The target was a helix-turn-helix transcriptional regulator from Clostridia: MYFYRIKELRKIRSLTQDEIATYLNISQNTYSNYENDVRKIPLPILIKLSRFYHVNLEYLLGLTDYSEPLPPE

The starting binder was a nanobody, numbered here sequentially along its chain: QVQLQESGGGLVQAGGSLRLSCAASGNISSYFKLGWYRQAPGKEREFVASIILGDTTAYADSVKGRFTISRDNAKNTVYLQMNSLKPEDTAVYYCAVAVYRRGNPLAVDEYWGQGTQVTVSS

The site was largely helical. Binder Phe32 lay against target Arg13, Leu15 and Phe52, while binder Lys33 and Ser50 made polar contacts with target Glu19. The CDR3 loop ran along target Ile12 to Ser14 and reached Tyr59 and Ser67. All structures, and the effect of every edit, were computed rather than measured.

The first step, K33L/L106I, was a predicted regression from the starting design, which remained the incumbent. In CDR1, Lys33 had formed a salt bridge with target Glu19 and a hydrogen bond to the Ser14 backbone; in CDR3, Leu106 had rested on target Tyr59 and Ser67. The variant could not be placed reliably. Losing the charge was a plausible cause, but neither edit was tested alone.

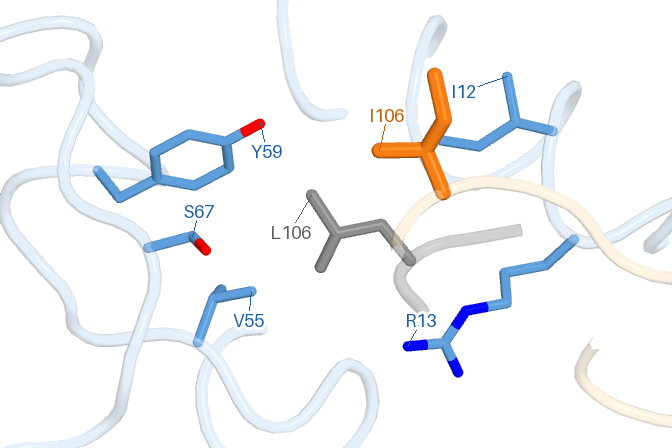
L106I, with the variant laid onto the earlier pose, shows the old side chain in gray, the new in orange, and target residues including Arg13, Tyr59 and Ser67 in blue. Each close-up shows one of several predicted models, with close polar atoms joined by dashes; a bond that most other predictions lack is treated as absent in the text.

The verdict on V108I was poorer predicted binding. Val108 in CDR3 had leaned on target Arg13 and shared a main-chain hydrogen bond with Ile12. No dependable pose emerged with isoleucine, suggesting that the closely paired backbones left little room for another carbon.

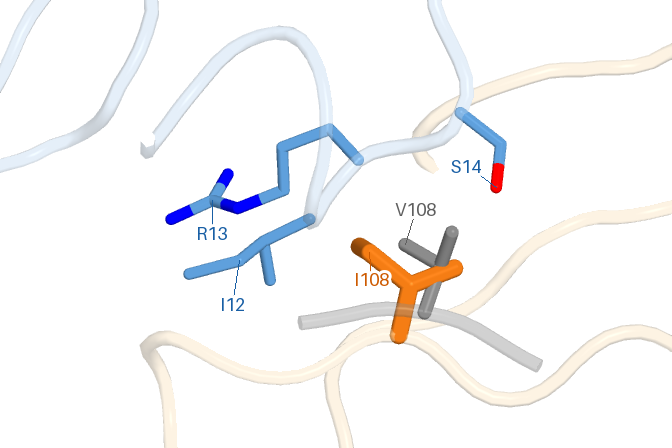
V108I is shown with target Ile12, Arg13 and Ser14.

Under I52F/A58V, the modelled interface became stronger, and both CDR2 edits were carried forward. The binder's new Phe52 kept isoleucine's contacts with target Leu15 and Phe52, though not Glu19. Val58 met target Thr22 and Tyr23, where alanine had met Glu19 and Thr22. Binder Tyr37 also gained a hydrogen bond to target Glu19. Larger nonpolar groups probably covered this surface better, although their shares could not be separated.

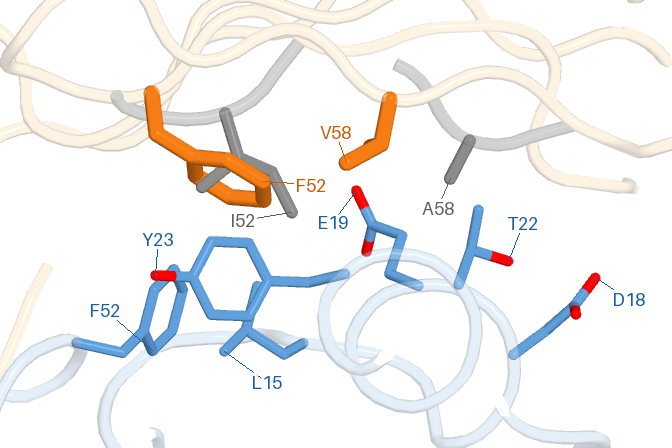
I52F/A58V is shown with target Leu15, Glu19, Thr22, Tyr23 and Phe52.

With F32D, the computed interface was far worse than the incumbent's. The CDR1 ring had spanned target Arg13, Leu15 and Phe52, and no credible arrangement was found without it. Aspartate might pair with arginine, but presumably suited the two hydrophobic neighbours poorly.

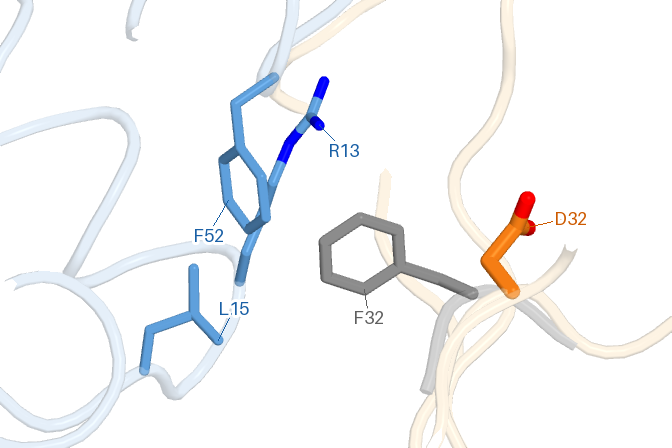
F32D is shown with target Arg13, Leu15 and Phe52.

K33E/E110D was expected to impair binding severely, and its pose was uncertain. The first edit replaced the salt-bridge partner of target Glu19 with a like charge; the second shortened a CDR3 side chain that had touched target Ser14. Repulsion was a natural explanation, though not an isolated one.

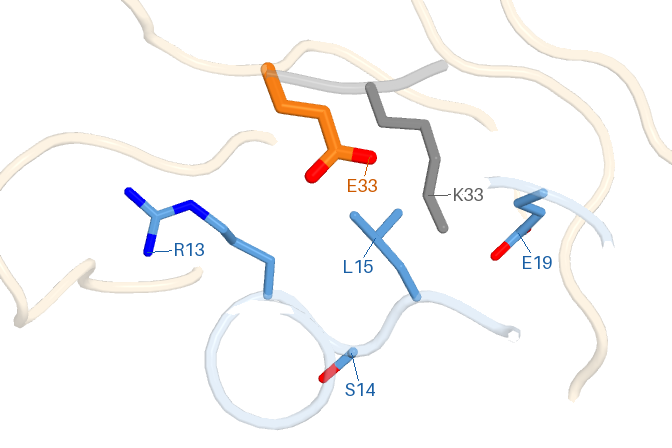
K33E is shown with target Ser14, Leu15 and Glu19.

V108N marked a large predicted regression, with no settled binding mode. Asparagine could in principle keep the main-chain bond to target Ile12, so the loss probably reflected valine's nonpolar contact with Arg13 or its preference for an extended backbone.

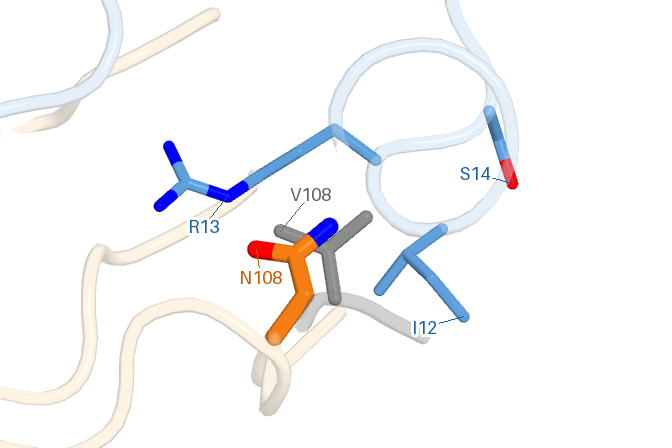
V108N is shown with target Ile12, Arg13 and Ser14.

The result of Y100F was improved predicted binding, and the variant became the incumbent. This CDR3 ring only grazed target Arg13 before and after, so the contacts did not explain why removing the hydroxyl helped.

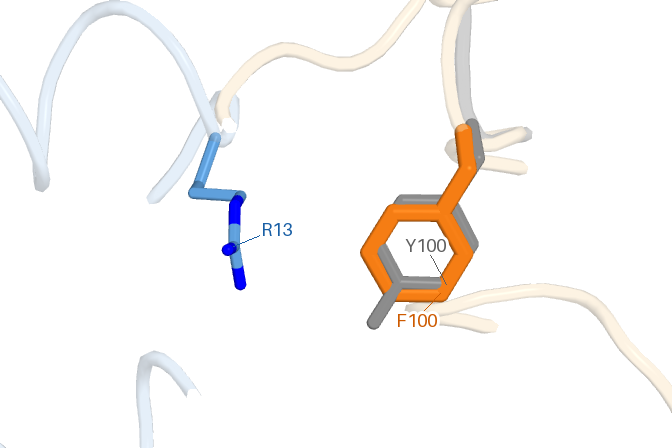
Y100F is shown with target Arg13.

Under F52L/V108T, the modelled interface became much weaker and lost its defined geometry. Leucine removed the ring lying against target Leu15, Tyr23 and Phe52, while threonine put a hydroxyl in place of a valine methyl beside target Arg13. Either loss of nonpolar surface could have been responsible.

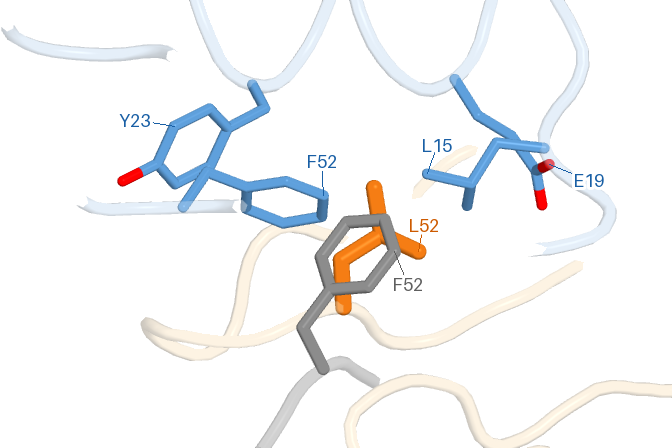
F52L is shown with target Leu15, Glu19, Tyr23 and Phe52.

For F100P/L106A, the computed interface fell far below the incumbent's, and no trustworthy pose was obtained. Proline replaced the ring near target Arg13 and may have distorted CDR3, while alanine cut back the side chain reaching target Tyr59 and Ser67. The two effects were confounded.

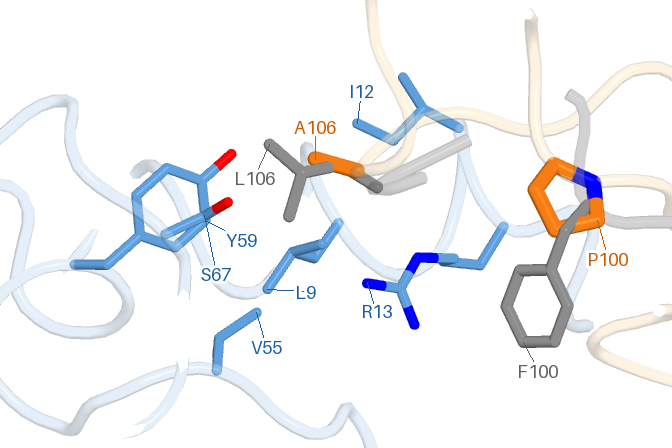
F100P/L106A is shown with target Ile12, Arg13, Tyr59 and Ser67.

F32Q was predicted to impair binding greatly, leaving the binder's placement unresolved. Because glutamine is neutral, charge alone was unlikely to explain the earlier aspartate result. Target Arg13, Leu15 and Phe52 appeared to need a broad nonpolar face.

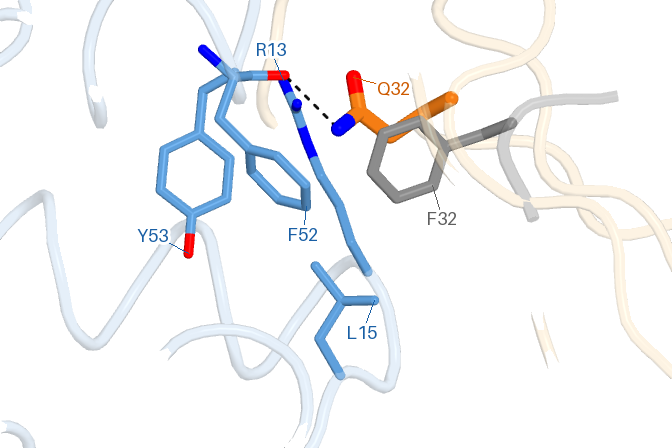
F32Q is shown with target Arg13, Leu15, Phe52 and Tyr53.

P105D/V108Q was a steep predicted regression from the incumbent, without a reliable pose. Binder Pro105 had only brushed target Arg13 but may have stiffened CDR3. Glutamine replaced the compact valine beside target Ile12 and Arg13, echoing V108N, although the aspartate could also have contributed.

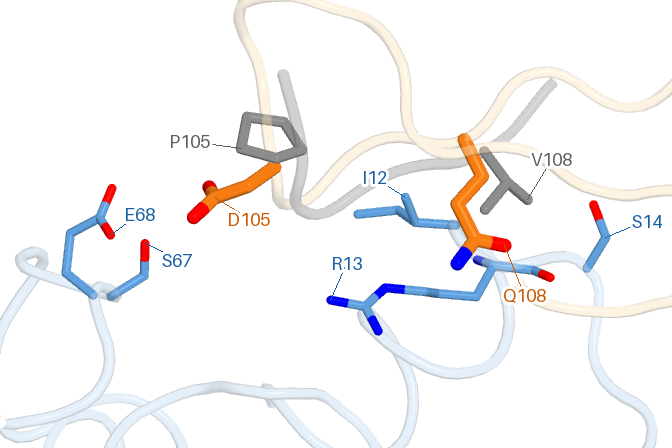
P105D/V108Q is shown with target Ile12, Arg13, Ser67 and Glu68.

The verdict on F32D, now tried with binder Phe100 present, was much poorer predicted binding. The pose was again indeterminate, and the gain in CDR3 evidently could not offset uncovering target Arg13, Leu15 and Phe52.

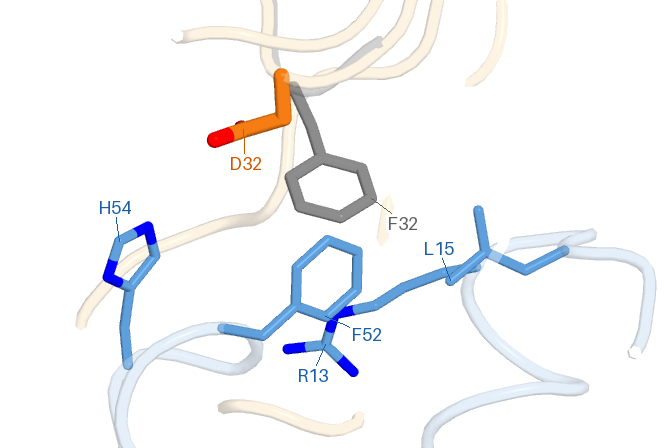
F32D is shown with target Arg13, Leu15, Phe52 and His54.

Under F100I, the modelled interface became far weaker. Phenylalanine had skimmed target Arg13, whereas isoleucine made no persistent contact, and binder Phe52 lost touch with target Tyr23. Since tyrosine had also been tolerated, an aromatic ring here may have supported the shape of the binding loops.

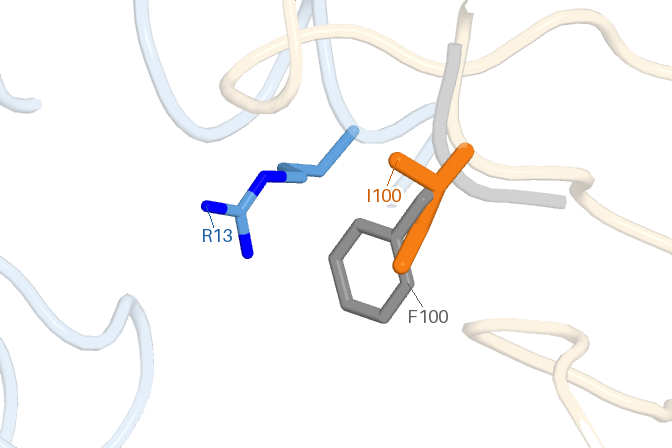
F100I is shown with target Arg13.

With L53G, the computed interface was far better than the incumbent's, and the edit was kept. Leu53 in CDR2 had made no lasting contact, and glycine lightly touched target Tyr23 and Phe52. Its neighbours gained more: binder Phe52 and Val58 reached target Glu19, and binder Thr56 reached target Thr22. Meanwhile, binder Tyr37 released target Glu19, and binder Lys33 left target Leu15. Less bulk, or a freer backbone, may have let the loop settle against the helix.

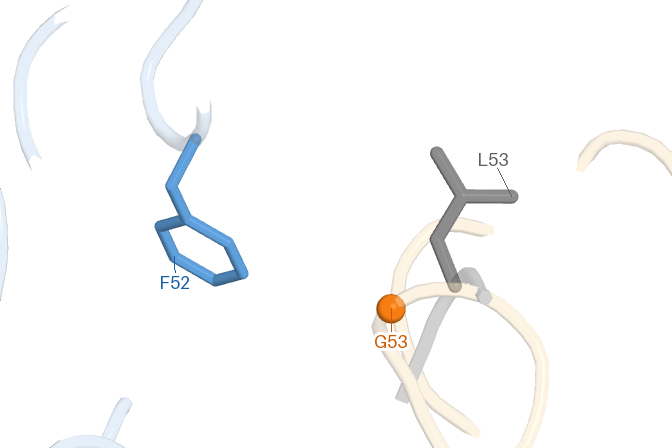
L53G is shown with target Phe52, the old binder being laid onto the new pose.

F32N was expected to weaken binding sharply. Asparagine held none of the ring's contacts with target Arg13, Leu15 and Phe52. Binder Leu106 lost both its backbone bond to target Arg13 and its contact with Tyr59, although binder Pro105 gained target Val55 and Tyr59. The ring therefore seemed to help position CDR3 as well.

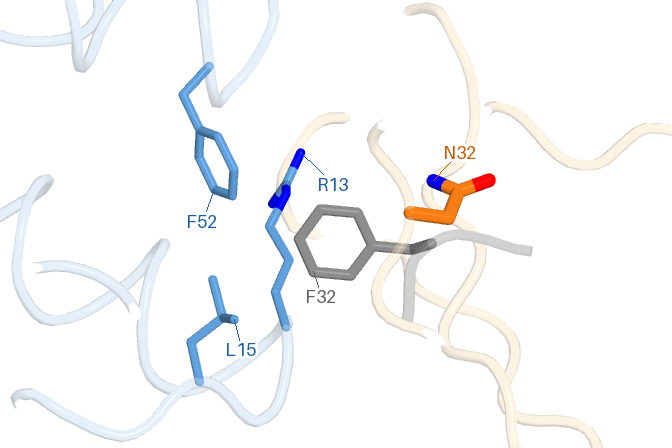
F32N is shown with target Arg13, Leu15 and Phe52.

P105W brought essentially no predicted change from the incumbent and was not retained. Binder Pro105 by now made a backbone hydrogen bond to target Arg13, which tryptophan preserved while adding contact with target His54. That extra surface apparently offered little net benefit.

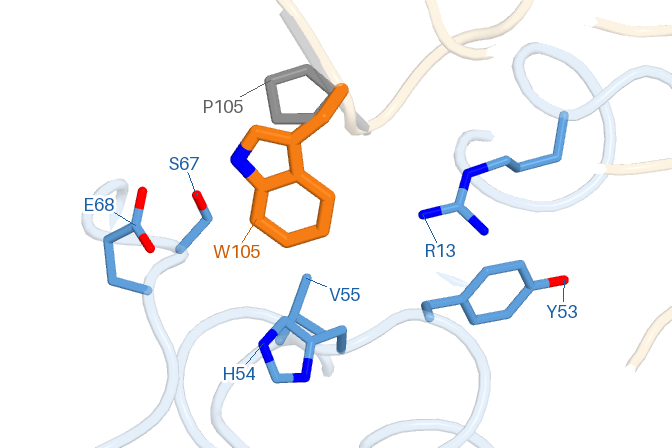
P105W is shown with target Arg13, His54, Val55 and Ser67.

The result of T56M was poorer predicted binding. This CDR2 threonine had rested on target Thr22 and Tyr23. Methionine exchanged Thr22 for target Phe52, and the binder's Phe52 lost target Tyr23, as though the longer chain had crowded the ring.

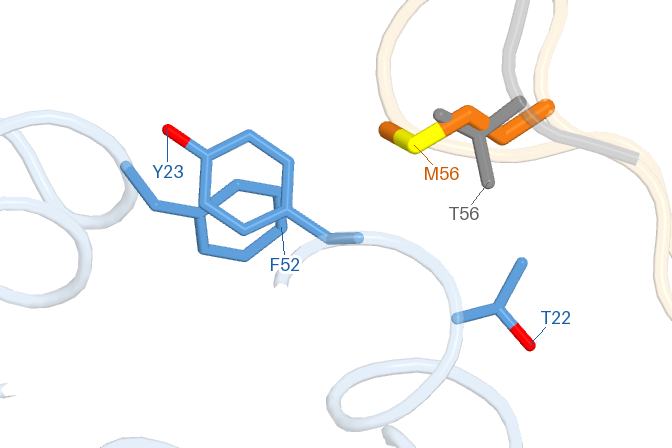
T56M is shown with target Thr22, Tyr23 and Phe52.

Under F52W, the modelled interface became much weaker, with no convincing pose. The binder's phenylalanine had fitted among target Leu15, Glu19, Tyr23 and Phe52, a space probably too small for an indole.

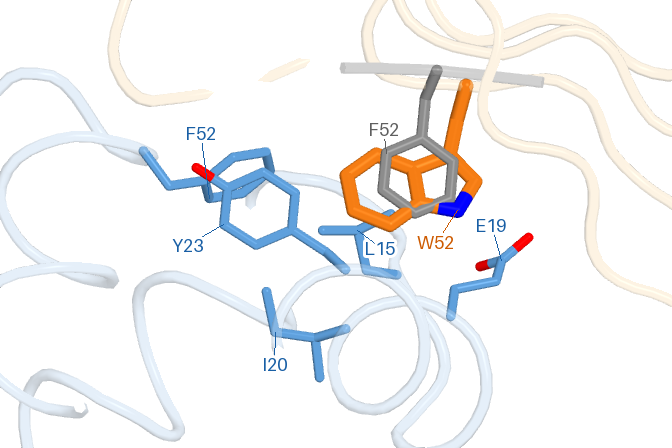
F52W is shown with target Leu15, Glu19, Tyr23 and Phe52.

The best design carried I52F/L53G/A58V/Y100F and was predicted to bind far better than the start, in a confidently modelled pose: QVQLQESGGGLVQAGGSLRLSCAASGNISSYFKLGWYRQAPGKEREFVASIFGGDTTVYADSVKGRFTISRDNAKNTVYLQMNSLKPEDTAVYYCAVAVFRRGNPLAVDEYWGQGTQVTVSS

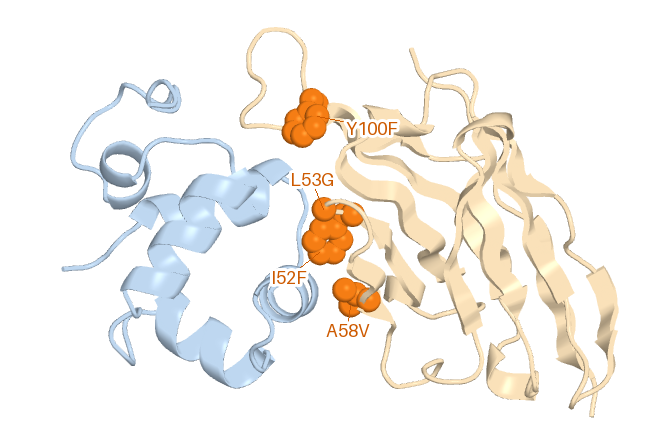
The whole complex shows the target in pale blue, the binder in pale orange, and I52F/L53G/A58V/Y100F as orange spheres.

Against this target, the predictions favored phenylalanines at binder positions 32 and 52, together covering target Leu15 and Phe52. Around them, the preferred design kept Lys33 and Ser50 as polar partners of target Glu19, with compact Thr56 and Val58 against the helix. Glycine at 53 gave the one large gain, apparently by helping its neighbours fit. In CDR3, the backbones of residues 105, 106 and 108 bonded to target Arg13 and Ile12, and Leu106 covered target Tyr59. Valine was preferred at 108 and phenylalanine at 100, while 105 accepted either proline or tryptophan.

The predictions disfavored polar residues at 32, isoleucine at 100, asparagine at 108, and further bulk at 52, 56 or 108. Removing the positive charge at 33 also looked costly, though that evidence came only from paired edits.